Interviewer: The target is a PqqD family protein from Lactobacillales: MFELLLDTEFLTFSDQAVLVKEGYIFEINETGEEIIRMIIKGNDIDDIKLYLFEKFNVVDKHELDNDVDNFVEFLLKNELARRVL

The starting nanobody, numbered sequentially rather than by an antibody scheme, is: QVQLVESGGGSVQAGGSLRLSCAASGNTSSIKVFGWFRQAPGKEREGVAALYTPFQVKYYADSVKGRFTVSLDNAKNTVYLQMNSLKPEDTALYYCAAATTVGDLNTLNPDDYDYWGQGTQVTVSA

The two are predicted to dock like this:
């Protein structure tokens, strides 16, 4: 389970979502925005993967799962999120 | 195992626009981050923009925010840098770079990138 760190800001401006950390601004796309919103609501990575698999009628589940794992790795490495029990 | 080829450089007057392209080939599925870097004569190589795959998370250096846009065409394995409102200080050799690992918070560190193109020259005249 994951959560955004307290000093990670999630902001939306018209059609653009961003994550802000220590003055660094990361633009994220619509799929990334949905993942962030699901994390904020307390969904686990398995819930996120299942939701995206069903919503986008994904053909290659392995590729989707890897893509989600890589996005979470990006969040953790950049201290935008942390693991919680 | 990854090859990067830049194109689209050239000369333009201040206020003009250019679009750089970076075609990736080889083991492109291993790429997690694309970066654009630039180096002016007598200066250190500096980061311009980064794009994380998947979901195209984008990060820009302060000096180019609002003027430059990085994008990826997955079907062509080609990363673009759209450069608008160009200034003479944007004159540099521009490099495309790729990494197979996600770097630390400052993703514009050239040491985090594994593969590099040969560069394309951008010259902006006053």

Designer: Every structure and effect discussed here is a computed prediction, not a measurement.

Interviewer: Does Lys58Asn, in the binder's CDR2, leave binding intact?

Designer: No, it is predicted to impair binding severely. Lys58 makes a backbone-to-backbone hydrogen bond with target Glu27, whereas the variant has no reliable bound position. Asparagine has the same backbone atoms, so that bond alone doesn't explain the loss. The starting design remains the baseline.

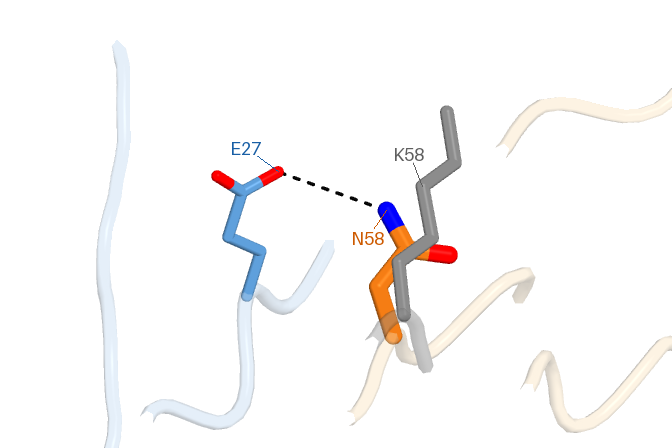
Lys58Asn beside target Glu27, with the old side chain gray, the new one orange and target residues blue. Here and below, any dashes link polar atoms that lie close in one sampled model; the text goes by what most predictions agree on, which may be fewer bonds.

Interviewer: Can you tell me whether Tyr52Leu/Gly103Ile, spanning CDR2 and CDR3, improves affinity?

Designer: Yes, predicted affinity improves, and this becomes the baseline. Tyr52 rests against target Phe74, while leucine reaches both Phe71 and Phe74 on that helix. Gly103 only grazes target Lys77 and Asn78, while Ile103 makes a backbone hydrogen bond to Asn78. Binder Val102 also shifts from target Lys77 to Asn70. Either the hydrophobic fit or the new bond could help, but this step can't separate them.

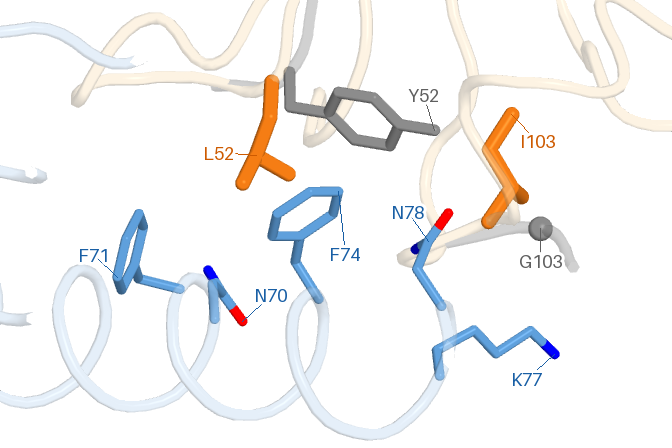
Tyr52Leu/Gly103Ile with target Asn70, Phe71, Phe74, Lys77 and Asn78.

Interviewer: Is the Lys58Tyr variant going to bind worse?

Designer: Yes, far worse in the prediction, so lysine stays. The baseline's backbone pairing with target Glu27 gives way to an uncertain placement. With asparagine and tyrosine both faring badly, I infer that a long, flexible, positive side chain matters here.

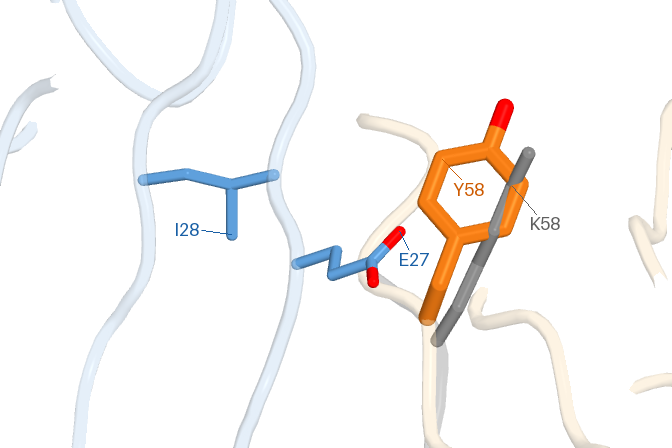
Lys58Tyr with target Glu27 and Ile28.

Interviewer: Suppose Val57Pro is introduced next door. What happens?

Designer: Binding is expected to weaken greatly, so valine stays. It sits among target Phe26, Ile28, Phe71 and Phe74, and no dependable complex emerges with proline. Proline's constrained backbone may distort the stretch of CDR2 that pairs with the target's strand.

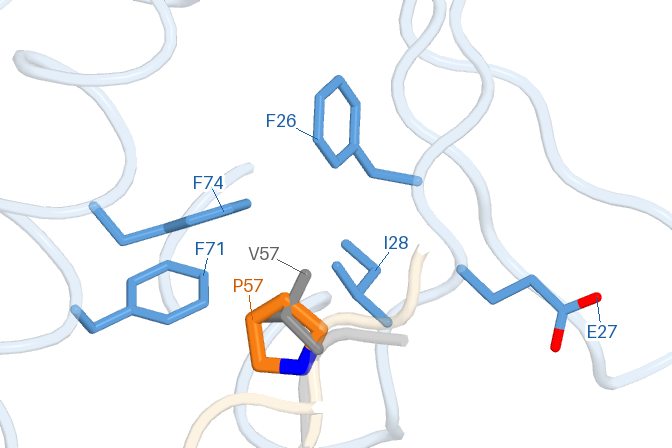
Val57Pro with target Phe26, Glu27, Ile28, Phe71 and Phe74.

Interviewer: Does Asp104Glu, in CDR3, preserve binding?

Designer: Yes, and predicted binding improves greatly, making this the baseline. Both residues only brush target Lys77 and Asn78, so the contacts don't account for the gain. Possibly the longer side chain places its negative charge more favorably near that lysine.

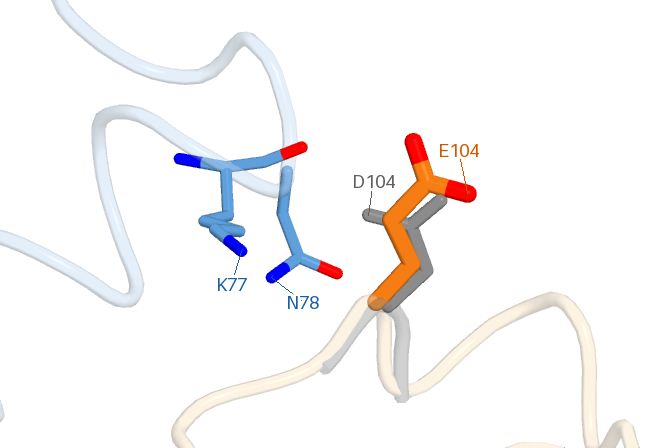
Asp104Glu with target Lys77 and Asn78.

Interviewer: Does the neighboring mutation, Leu105Ser, raise affinity?

Designer: No, computed affinity drops steeply, and the baseline holds. Leu105 lies against target Phe26 and Phe74 and makes a backbone hydrogen bond to Asn78. The serine variant can't be placed with confidence, probably because a small polar group cannot cover those rings.

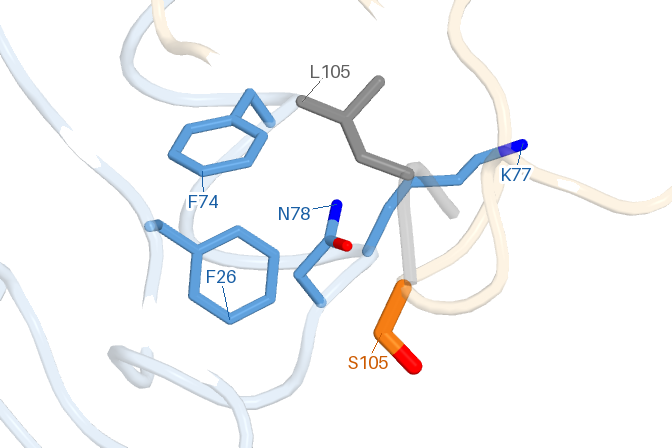
Leu105Ser laid onto the baseline's pose, with target Phe26, Phe74, Lys77 and Asn78.

Interviewer: Will Phe55Val, in CDR2, bind worse?

Designer: Yes, it is modelled as much worse, so phenylalanine stays. Phe55 nestles among target Thr31, Ile35, Asp67, Val68 and Phe71, with a backbone hydrogen bond to Asn29. Valine yields no trustworthy arrangement and is presumably too short to fill this space between helices.

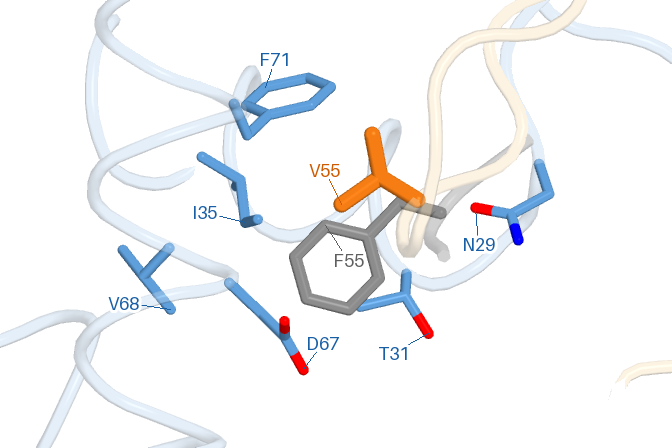
Phe55Val laid onto the baseline's pose, with target Asn29, Thr31, Ile35, Asp67, Val68 and Phe71.

Interviewer: Suppose CDR3 takes Ile103Leu/Leu105Ile. What follows?

Designer: Predicted binding weakens sharply, and the pair is dropped. Both positions keep their backbone bonds to target Asn78, and residue 105 still meets target Phe26 and Phe74. However, binder Leu52 loses target Phe71. Altered branching may shift the fit, though neither mutation can be blamed individually.

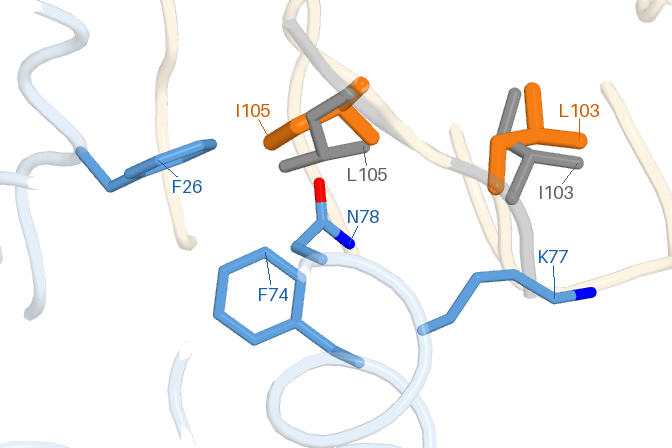
Ile103Leu/Leu105Ile with target Phe26, Phe74, Lys77 and Asn78.

Interviewer: Does binding survive Val57Asn?

Designer: No, it is predicted to suffer badly, so the baseline stands. Valine's packing against target Phe26, Ile28, Phe71 and Phe74 gives way to an unsettled complex. Asparagine is similar in size, which suggests that the cost lies in burying a polar amide among hydrophobic residues.

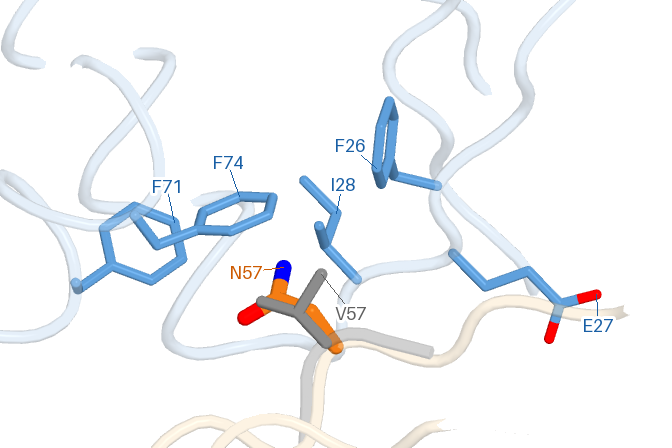
Val57Asn laid onto the baseline's pose, with target Phe26, Glu27, Ile28, Phe71 and Phe74.

Interviewer: Tell me whether Glu104Arg improves affinity.

Designer: No, modelled affinity falls a long way, so glutamate stays. Its light touch on target Lys77 and Asn78 is replaced by no consistent contact. Binder Leu52 also loses target Phe71, and binder Ile103 loses its bond to target Asn78. Repulsion from Lys77 is plausible, although charge alone can't explain glutamate's advantage over aspartate.

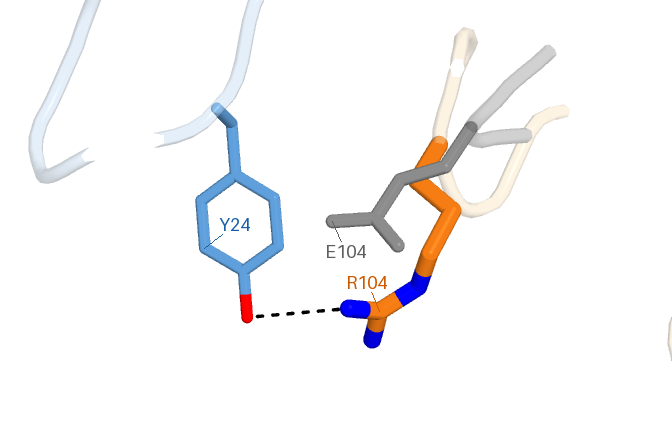
Glu104Arg with target Tyr24, the baseline binder laid onto the variant's pose.

Interviewer: Is Tyr59Lys, in CDR2, going to bind worse?

Designer: Yes, far worse by prediction, and it is set aside. Tyr59 packs against Tyr24 and Phe26 on the target's strand, while lysine merely skims Tyr24 and Ile25. Binder Ile103 again loses its bond to target Asn78. This aromatic surface seems to prefer an uncharged, hydrophobic partner.

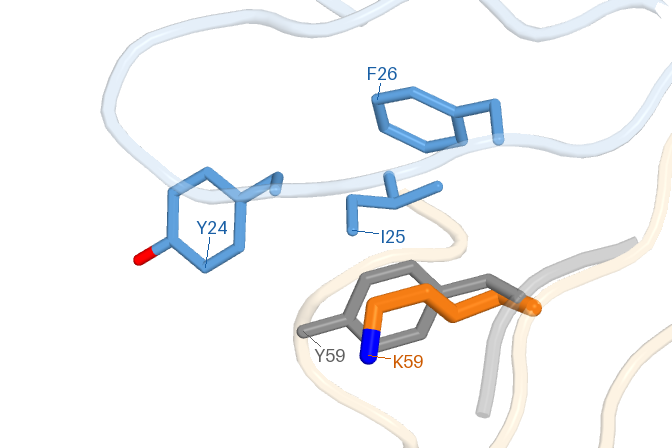
Tyr59Lys with target Tyr24, Ile25 and Phe26.

Interviewer: What happens if Pro54Ala goes into CDR2?

Designer: Binding is expected to improve, and this becomes the baseline. Proline contacts only target Asp67, whereas alanine also meets Asn70 and Phe71, although binder Val57 loses target Phe26. A smaller, less constrained residue may let the loop settle against the helix.

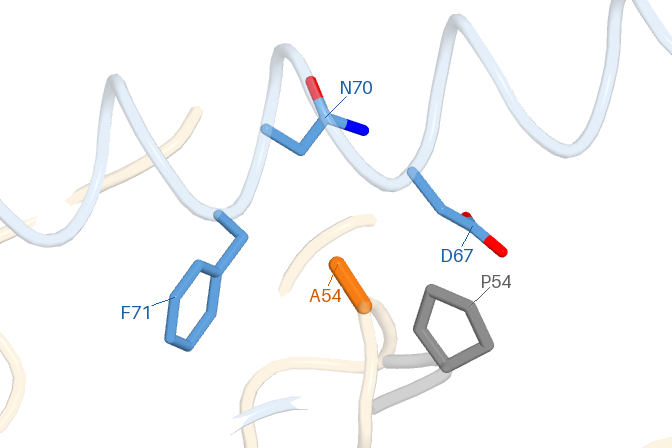
Pro54Ala with target Asp67, Asn70 and Phe71.

Interviewer: Does Lys58Arg/Leu105Phe leave binding intact?

Designer: Yes, predicted binding is essentially untouched, and the baseline stays. Arg58 keeps the backbone pairing with target Glu27, and Phe105 keeps leucine's contacts with target Phe26, Phe74 and Asn78. Elsewhere, binder Ala54, Val102 and Asn106 lose interactions with target Phe71, Lys77 and Phe26, respectively. Conserving positive charge and hydrophobic bulk may suffice, though opposing effects could be cancelling.

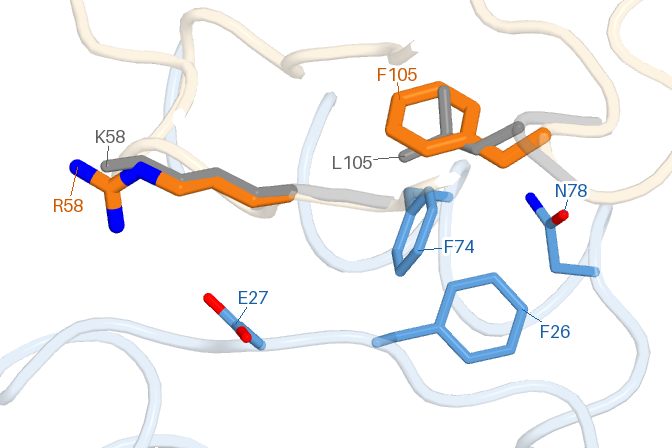
Lys58Arg/Leu105Phe with target Phe26, Glu27, Phe74 and Asn78.

Interviewer: Does Ile103Trp increase affinity?

Designer: No, computed affinity is steady, so isoleucine stays. The backbone bond to target Asn78 disappears, and tryptophan only grazes Lys77 and Asn78. That suggests the bond is dispensable and the position has room for bulk.

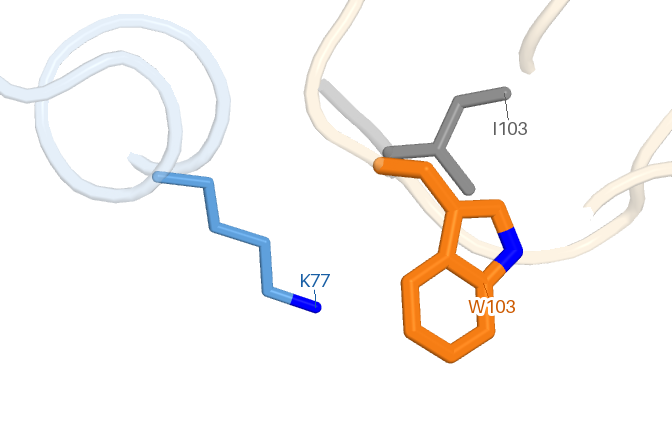
Ile103Trp with target Lys77.

Interviewer: Will Tyr59Met/Asn106Asp bind worse?

Designer: Yes, it is predicted to, so neither mutation is kept. Both positions still lie against target Tyr24 and Phe26. In CDR3, Asp106 adds a backbone hydrogen bond to target Asn78, while binder Leu105 loses target Phe26. The lost packing may outweigh the bond, but this step alone can't say which mutation is responsible.

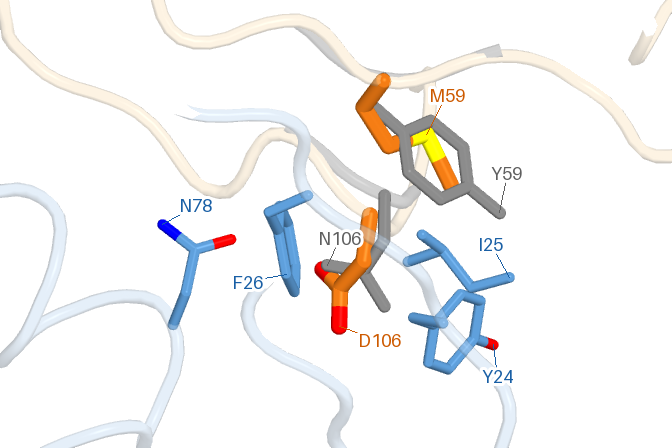
Tyr59Met/Asn106Asp with target Tyr24, Ile25, Phe26 and Asn78.

Interviewer: Suppose Val57Trp/Asn106Met is introduced. How does binding respond?

Designer: It is expected to weaken greatly, leaving the baseline unchanged. Tryptophan keeps valine's contacts with target Ile28, Phe71 and Phe74 and adds Leu19, Phe26, Gly32, Ile36 and Leu75. Met106, like asparagine, meets target Tyr24 and Phe26. Yet binder Ala54 loses target Asn70 and Phe71, and binder Leu105 loses target Phe26. The large ring may displace its neighbors, though methionine could share the blame.

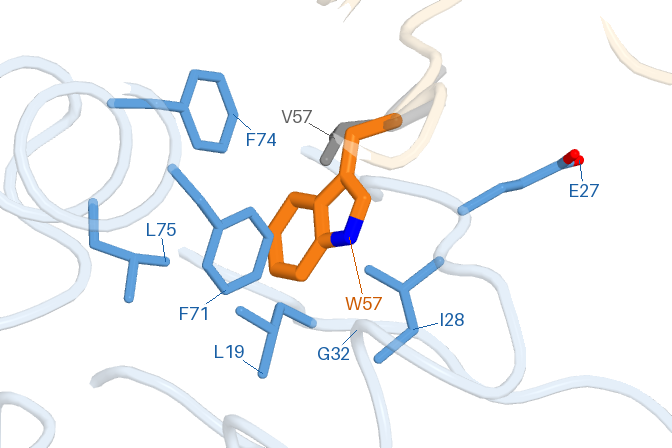
Val57Trp with target Leu19, Glu27, Ile28, Gly32, Phe71, Phe74 and Leu75.

Interviewer: Does Tyr59Met alone leave binding intact?

Designer: Yes, modelled binding is about the same, and tyrosine stays. Methionine likewise covers target Tyr24 and Phe26, although binder framework residue Tyr60 loses target Glu27. Hydrophobic contact seems sufficient without a ring. This points to Asn106Asp as the liability in the earlier pair, at least alongside Met59.

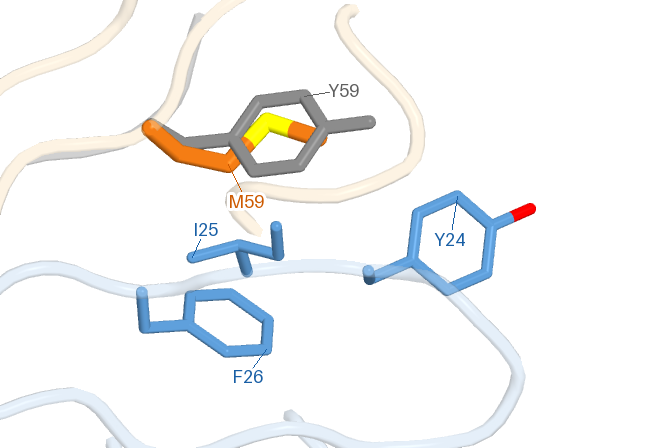
Tyr59Met with target Tyr24, Ile25 and Phe26.

Interviewer: Which variant ranks highest overall?

Designer: Tyr52Leu/Pro54Ala/Gly103Ile/Asp104Glu, which has a confidently modelled interface and is predicted to bind far better than the start. Its sequence is: QVQLVESGGGSVQAGGSLRLSCAASGNTSSIKVFGWFRQAPGKEREGVAALLTAFQVKYYADSVKGRFTVSLDNAKNTVYLQMNSLKPEDTALYYCAAATTVIELNTLNPDDYDYWGQGTQVTVSA

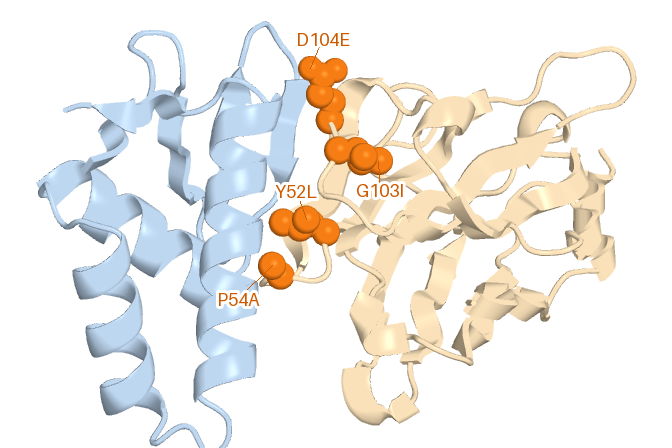
The whole final complex, with the target pale blue, the binder pale orange and side chains that differ from the start as orange spheres.

Interviewer: What does this target want from a binder?

Designer: The predictions favor closely fitted hydrophobic residues over the target's Tyr24, Phe26, Phe71 and Phe74. In CDR2, that means a large ring at 55, compact valine at 57, alanine over proline at 54, and tyrosine or methionine at 59. Position 58 pairs its backbone with target Glu27 and appears to need a long, positive side chain.

In CDR3, they favor glutamate at 104 and leucine at 105, with phenylalanine tolerated there alongside Arg58. Binder Leu52 and Ile103 are favored as a pair, though 103 also accepts tryptophan.

They argue against proline or asparagine at 57, asparagine or tyrosine at 58, shrinking 55, serine at 105, positive charge at 59 or 104, and probably aspartate at 106. Ile103Leu/Leu105Ile and Val57Trp/Asn106Met are also disfavored, so neither similar chemistry nor extra contacts guarantees better predicted binding.